# Substitutions in a minibinder against a flavodoxin domain-containing protein

The target is a flavodoxin domain-containing protein from the Terrabacteria group.

Target sequence: MNQKNLAIRYFSKTGSIKKLAEAMAKQIHVEALDVTHPVSKADILFLGASVYWFGLDPSVKEFVKTLRPEQVKKVVIFSTSAFMERAYSELKELLEKQHIEVVTRHFYCHDRFLYFHPDCPTLEDVSDAMRFAKVLSEKLD

Starting binder: SLEKLKEAELKRIDAGGEGLKKELKEFLKEAEKRRKDGSKDVKKRVKDMLAEFSRMFEQLKKRREEVKALN

The two are predicted to dock like this:
Amino acid sequence: MNQKNLAIRYFSKTGSIKKLAEAMAKQIHVEALDVTHPVSKADILFLGASVYWFGLDPSVKEFVKTLRPEQVKKVVIFSTSAFMERAYSELKELLEKQHIEVVTRHFYCHDRFLYFHPDCPTLEDVSDAMRFAKVLSEKLD
Amino acid sequence: SLEKLKEAELKRIDAGGEGLKKELKEFLKEAEKRRKDGSKDVKKRVKDMLAEFSRMFEQLKKRREEVKALN
């Protein structure tokens, strides 16, 4: 059986990333764990985080520092934000300093923020994240 | 009724404005803390984020006027 070793790790201040991560986990049959849980080995790590006003949370930065290329082959990034996607570029920079390949395809959707985007992440966003996880788990080496 | 719908939407807009004021206050408090700690790029980050806050306040103001003008 040529099954890939898949992992999902997330950091979620508002619960929106956790919601996406758990739906993706059901789709690809793994457990979603937050970034306090290390990854011993993964062919594909799905990493979810949002960026708040001053960038990535310190716990995300500490988690990325634990990753090594002999243990984690590829990272696929997913994120939410109210308006502008900032997490992909910030995470990519940190991961490349660890010499880990970051998959160019990544998932992003809006998050609810006060009056704005009150229904986000929507049911369609969640469905799209699940399809994203399925496609990448099947197509990536 | 239209008047009840307008009142409800105005209340949501006003609550959004108060929440945004609170977020701005917390952002500026964190920015000052980072400046004291010698963090670099705080000035640029503050400038960029203030532009974002300004845009959000302007959207709320515009939406409020649109709702008030409904007939």
């Amino acid at each position: 059986m040529n099954q890939k070793n898949l992992a999902i790790r997330y950091f979620s201040k508002t619960g929106s990333i956790k919601k996406l991560a758990e739906a993706m986990a059901k789709q690809i049959h793994v457990e979603a764990l937050d970034v306090t849980h290390p990854v011993s080995k993964a062919d594909i790590l799905f990493l979810g985080a949002s960026v708040y006003w001053f960038g990535l949370d310190p716990s995300v930065k500490e988690f990325v520092k634990t990753l090594r290329p002999e243990q984690v082959k590829k990272v696929v990034i997913f994120s939410t934000s109210a308006f502008m996607e900032r997490a992909y570029s910030e995470l990519k920079e940190l991961l490349e300093k660890q010499h880990i390949e970051v998959v160019t395809r990544h998932f992003y959707c809006h998050d609810r923020f006060l009056y704005f985007h009150p229904d986000c992440p929507t049911l369609e966003d969640v469905s799209d994240a699940m399809r994203f996880a399925k496609v990448l788990s099947e197509k990536l080496d | 009724s239209l008047e009840k719908l307008k009142e409800a939407e105005l209340k949501r807009i006003d609550a959004g404005g108060e929440g945004l004021k609170k977020e701005l206050k917390e952002f500026l408090k964190e920015a000052e803390k980072r400046r004291k700690d010698g963090s670099k790029d705080v000035k640029k980050r503050v400038k960029d984020m203030l532009a974002e806050f300004s845009r959000m306040f302007e959207q709320l103001k515009k939406r409020r006027e649109e709702v008030k003008a409904l007939n």

Every structure here, and every rise, fall or lack of change in binding, is computed rather than measured.

## Trial 1: E9W + E30I

In the binder's first helix, E9 hydrogen-bonds to target Y115 and rests against it, while E30 touches target F54. What happens when both become hydrophobic?

Computed binding goes down sharply relative to the incumbent, the best design so far, which here is the starting binder. The variant cannot be placed reliably on the target. Losing the glutamate's hydrogen bond may matter, but the two substitutions cannot be judged separately.

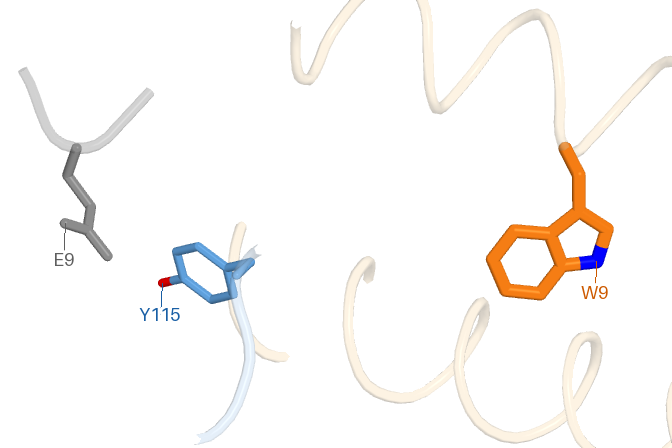
E9W near target Y115, overlaid on the incumbent's pose, with the old side chain gray, the new one orange and target residues blue. Dashes in these pictures mark polar contacts in a single prediction; the discussion ignores those that don't recur across predictions.

## Trial 2: R34L

Binder R34, in the first helix, lies against target F54. How does leucine do beside that ring?

Computed binding goes down. L34 still touches F54, so the contacts do not explain the drop. Arginine's longer, charged side chain may simply suit this position better.

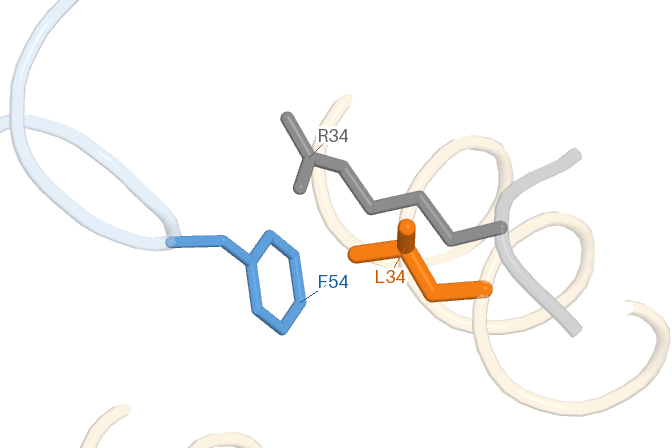
R34L beside target F54.

## Trial 3: R45F

In the binder's second helix, R45 touches target F54 and forms a salt bridge with target E90, but also sits near the like charge of target R86. What does phenylalanine do here?

It sends computed binding down. F45 contacts F54 and R86, and the salt bridge is gone. Removing the repulsion apparently does not make up for losing the charge pair.

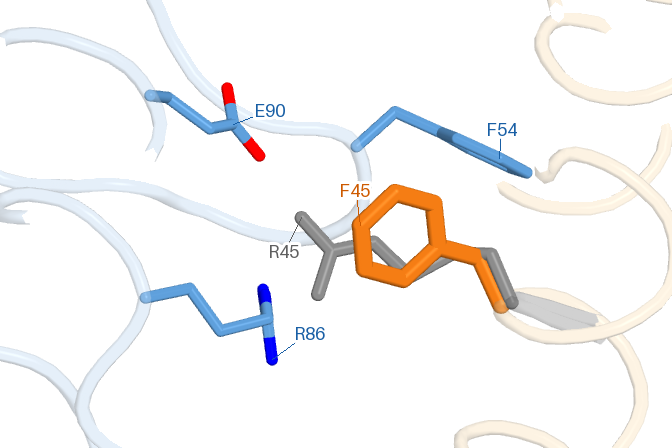
R45F with target F54, R86 and E90, the old binder overlaid on the new pose.

## Trial 4: E23K

Binder E23, in the first helix, hydrogen-bonds to target W53 and leans on target F113. Does reversing its charge matter?

Computed binding stays about level, and the incumbent remains. K23 loses the hydrogen bond but lies against both rings. Binder E26 now touches W53 while binder F53 leaves it, and binder E52 gains a salt bridge with target R86. These gains and losses may roughly cancel.

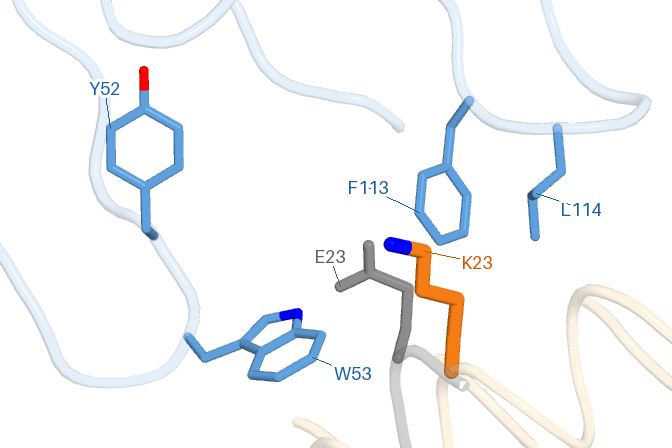
E23K among target Y52, W53, F113 and L114.

## Trial 5: R12Y

Binder R12 sits in the first helix against target Y115. What follows when it becomes a tyrosine too?

Computed binding goes down steeply, and no dependable complex emerges. One possibility is that flexible, positively charged arginine fits against the target's ring in a way that a second rigid ring cannot.

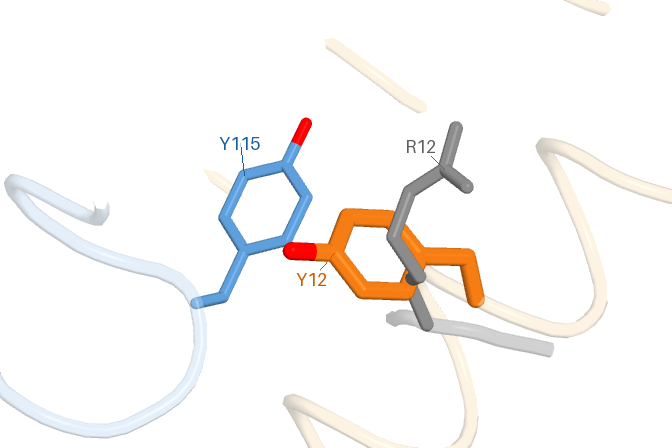
R12Y beside target Y115.

## Trial 6: R45D

Binder R45 touches target F54, pairs with target E90 and lies close to target R86. How does a negative charge fare in its place?

Computed binding is essentially unchanged, so R45 stays. D45 keeps the F54 contact and forms a salt bridge with R86 instead. Binder E23 settles against target Y52 and W53, binder E26 reaches W53, and binder F53 loses it. Taken with R45F, this suggests that position 45 benefits from a charge partner, and that the target offers one of either sign.

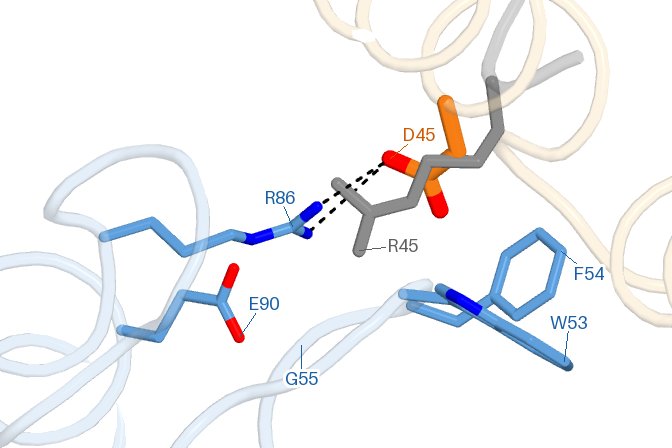
R45D with target W53, F54, G55, R86 and E90.

## Trial 7: E9Y

Binder E9 both touches target Y115 and hydrogen-bonds to it. What is the effect of tyrosine, a ring with its own hydroxyl?

Computed binding goes down a long way, leaving the binder's placement uncertain. This time position 9 alone is responsible. A hydroxyl on a bulky ring probably cannot reproduce the geometry or charge of glutamate's carboxylate.

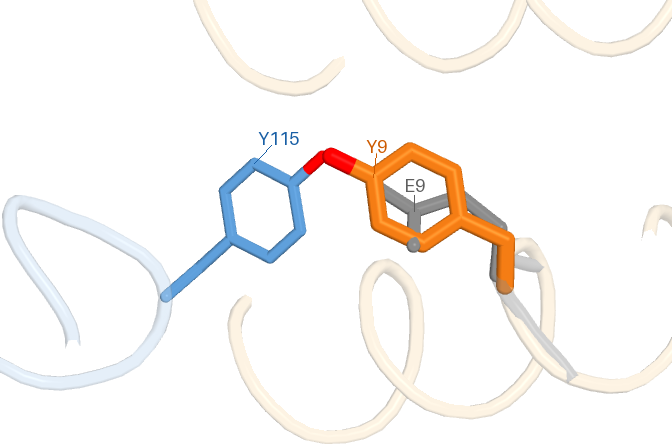
E9Y near target Y115, overlaid on the incumbent's pose.

## Trial 8: M56R

Binder M56, in the second helix, nestles among target F83, F113 and F116. How does arginine fare among these rings?

Computed binding goes down. R56 keeps F83 and F116 and hydrogen-bonds to the backbone of target A82, but loses F113. Binder M49 shifts from target W53 to F83, and binder F53 also leaves W53, which binder E26 and E30 now touch. The likely cost is putting a charge into a greasy site that methionine fills comfortably.

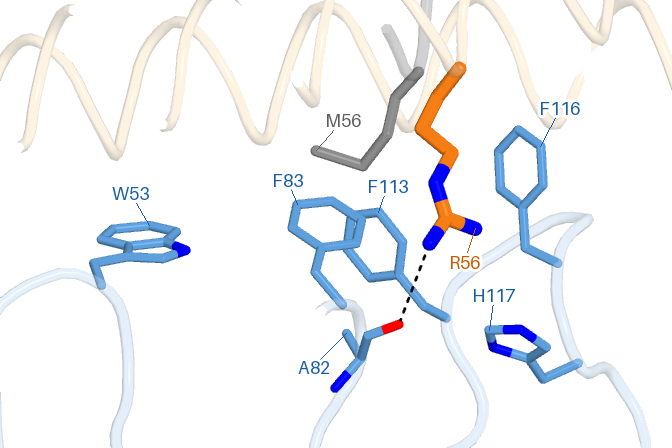
M56R with target W53, A82, F83, F113, F116 and H117.

## Trial 9: G19D

Binder G19, in the first helix, only grazes target L114. What comes of giving it an acidic side chain?

Down goes computed binding. D19 does reach L114, and binder E23 rests against target W53. However, binder E9 and R12 no longer lie against target Y115, and binder R63 loses its hydrogen bond to it. The added side chain seems to disturb the fit around that tyrosine.

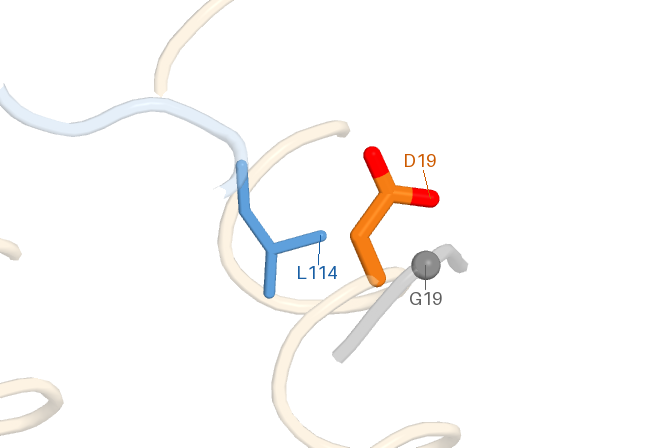
G19D beside target L114.

## Trial 10: E9L + E52A

Binder E9 hydrogen-bonds to target Y115, and binder E52, in the second helix, touches target M84. What if both give way to nonpolar residues?

Computed binding goes down heavily, with no trustworthy model of the complex. Leucine cannot make the hydrogen bond, and the result resembles the earlier changes at position 9. The share due to E52A is unknown.

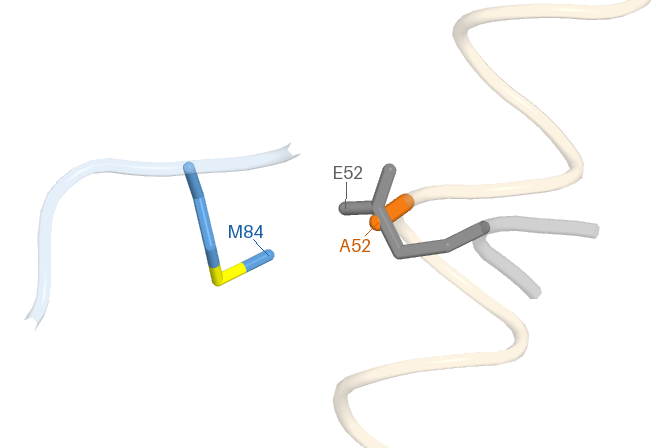
E52A beside target M84.

## Trial 11: E9R

Binder E9 offers target Y115 a negatively charged hydrogen-bond partner. What does a positively charged one do?

Again computed binding goes far down, and the binder has no well-defined position. Arginine is longer and donates hydrogen bonds, whereas glutamate accepts them. All the variants at position 9 fit the inference that Y115 favors a carboxylate here.

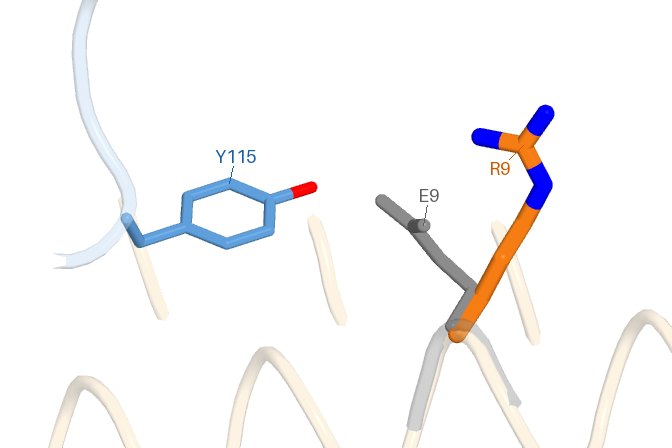
E9R near target Y115, overlaid on the incumbent's pose.

## Trial 12: L60V

Binder L60, in the second helix, rests against target Y115 and F116. Does it matter if it shrinks to valine?

Computed binding goes down markedly, and the predicted complex is unreliable. Valine may be too short to meet both rings, and its branching close to the backbone is less favorable in a helix.

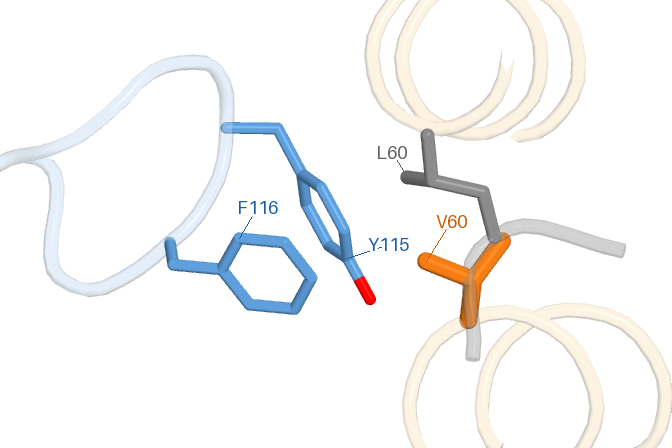
L60V with target Y115 and F116.

## Trial 13: L20N + L60Q

Binder L20, in the first helix, contacts target F113 and L114, while binder L60 contacts target Y115 and F116. How do polar amides perform at these sites?

The pair takes computed binding far down, and no convincing bound arrangement appears. Amides are probably poor partners for this largely hydrophobic loop, although neither substitution is tested alone.

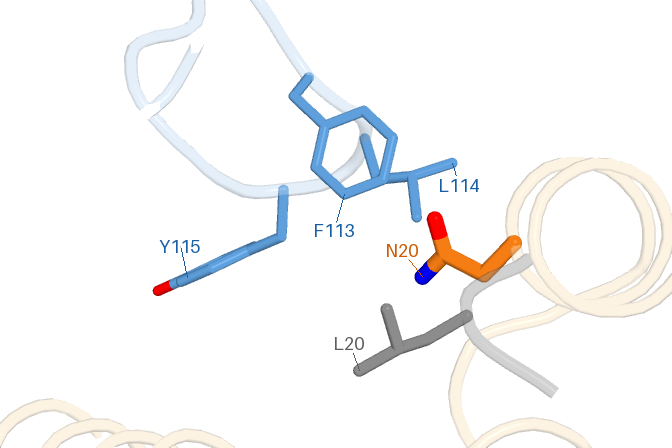
L20N near target F113, L114 and Y115, overlaid on the incumbent's pose.

## Trial 14: R63Y

From the second helix, binder R63 lies along target Y115 and hydrogen-bonds to it. What changes with tyrosine?

Computed binding goes down by a wide margin, and the model cannot settle how the binder sits. Tyrosine presumably lacks the flexibility to make both interactions. Positions 9, 12 and 63 all border Y115, and each has now responded the same way to an aromatic ring.

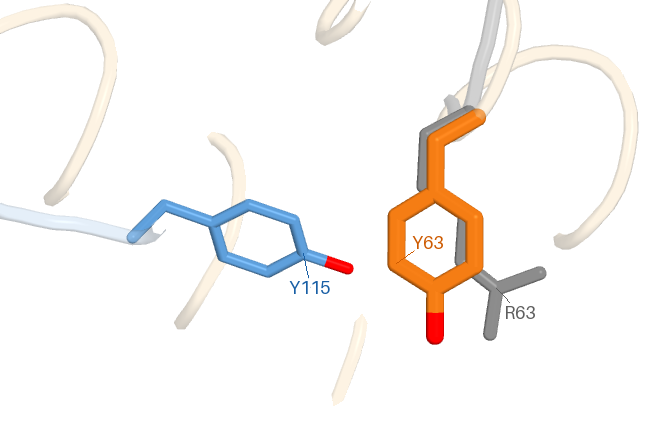
R63Y beside target Y115.

## Trial 15: V42L

Binder V42, in the second helix, has no consistent contact with the target. What difference does leucine make?

Computed binding goes up, and the V42L design becomes the incumbent. L42 reaches target F54, joining binder F27, E30, A31, R34 and R45 around it. The longer side chain probably covers more of the ring, and leucine also suits a helix better than valine.

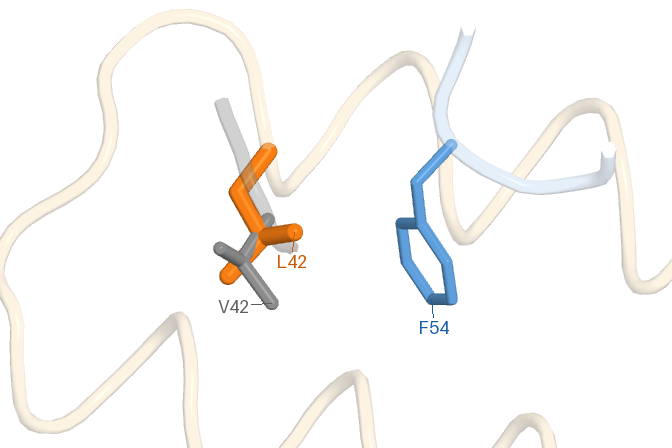
V42L beside target F54.

## Trial 16: M49N

In the incumbent, binder M49 on the second helix touches target W53 and R86. How does the shorter, polar asparagine compare?

With it, computed binding goes up, and M49N is carried forward alongside V42L. N49 stays against W53 and hydrogen-bonds to both the W53 backbone and R86. Binder R45 gives up a hydrogen bond it had to that backbone, and binder E52 picks up target F83. The amide likely satisfies polar groups that methionine could only cover.

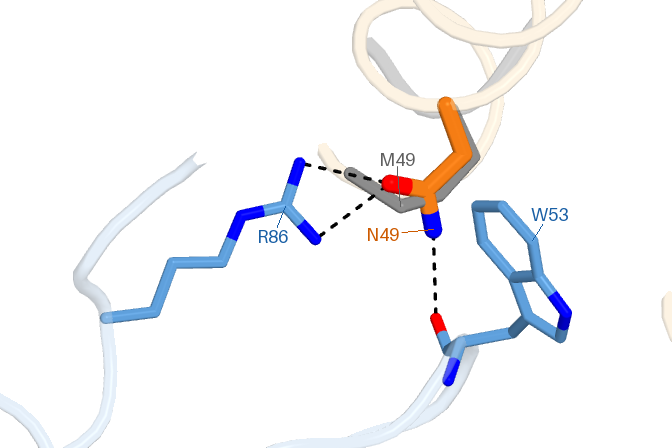
M49N with target W53 and R86.

## Trial 17: R55M + Q59M

On the second helix, binder R55 just brushes target M84, and binder Q59 touches target F116. What happens with methionine at both positions?

Computed binding goes up, and both substitutions join V42L and M49N in the incumbent. M55 lies against target F83, and M59 spans F83 and F116. Binder E52 trades its F83 contact for a salt bridge with target R86, while binder N49 loses its hydrogen bond to R86. Flexible, nonpolar side chains plausibly suit these rings, but the credit belongs to the pair.

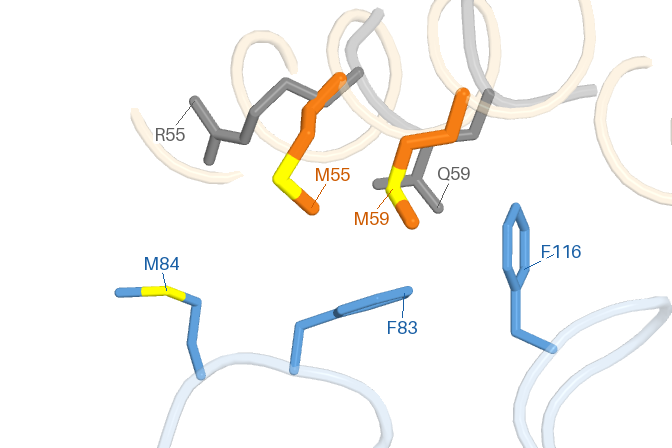
R55M + Q59M with target F83, M84 and F116.

## Trial 18: L60F

Binder L60 still meets target Y115 and F116. How does the larger phenylalanine fare there?

Computed binding goes down substantially. F60 touches both rings, but neighboring binder M56 loses F116, which suggests crowding. Since valine also brings a large drop, this site seems to need leucine's size and shape as well as its hydrophobicity.

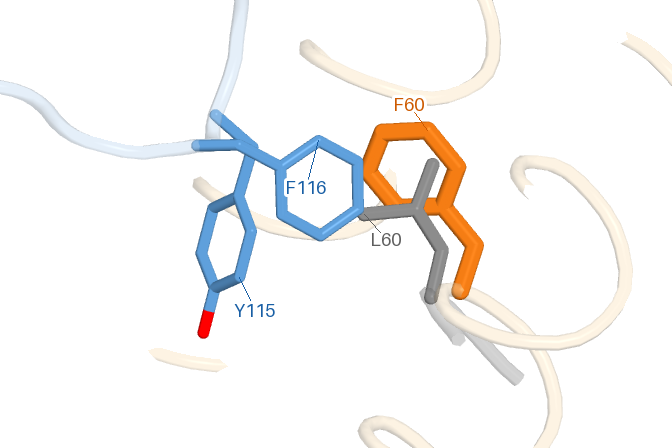
L60F with target Y115 and F116.

## Trial 19: N49Q + E52S

Binder N49 touches target W53 and hydrogen-bonds to its backbone, and binder E52 forms a salt bridge with target R86. What results from lengthening one and shortening the other?

Computed binding goes down, so the incumbent stands. Q49 touches W53 without the backbone hydrogen bond, and S52 makes no lasting target contact. Binder E23 loses its hydrogen bond to W53 and binder F53 leaves that ring, while binder E26 gains W53 and binder L20 gains target F113. The lost polar interactions probably explain the drop, though it cannot be divided between the substitutions.

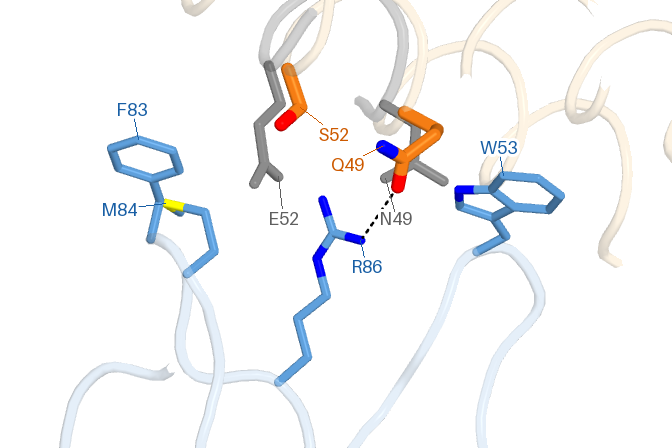
N49Q + E52S with target W53, F83, M84 and R86.

## The resulting design

The best design overall carries V42L + M49N + R55M + Q59M, all in the second helix. Its computed binding is far above that of the starting binder, and its interface is predicted with confidence.

Final binder: SLEKLKEAELKRIDAGGEGLKKELKEFLKEAEKRRKDGSKDLKKRVKDNLAEFSMMFEMLKKRREEVKALN

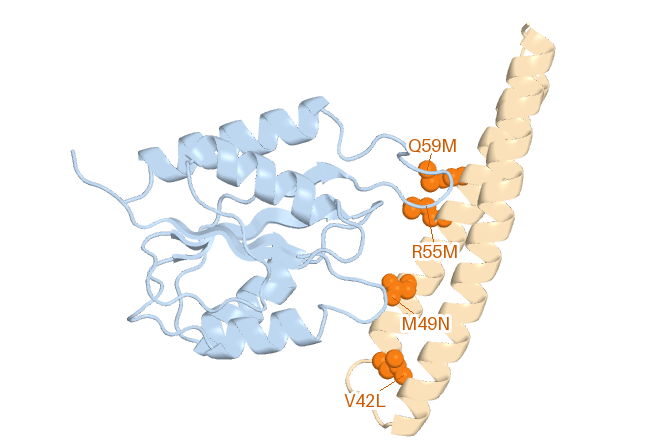
The whole final complex, with the target pale blue, the binder pale orange and the side chains that differ from the start as orange spheres.

## What this target wants from a binder

The target presents mostly aromatic loop residues. Around target Y115, the predictions favor keeping binder E9, R12 and R63, with I13 alongside: charged, flexible side chains, with hydrogen bonds from positions 9 and 63. They disfavor rings at 9, 12 and 63, a positive charge at 9, and aspartate in place of G19.

Against target F83 and the loop from F113 to F116, they favor nonpolar side chains of moderate size: binder L20, M56 and L60, plus the M55 and M59 pair. Avoid arginine at 56, and valine or phenylalanine at 60.

At target W53 and F54, which binder F27 spans, they favor leucine at binder position 42, arginine over leucine at 34, and asparagine at 49 to meet the W53 backbone. Position 23 tolerates glutamate or lysine. Near target R86 and E90, the predictions favor charge pairing: arginine or aspartate at binder position 45 rather than phenylalanine, and probably glutamate at 52.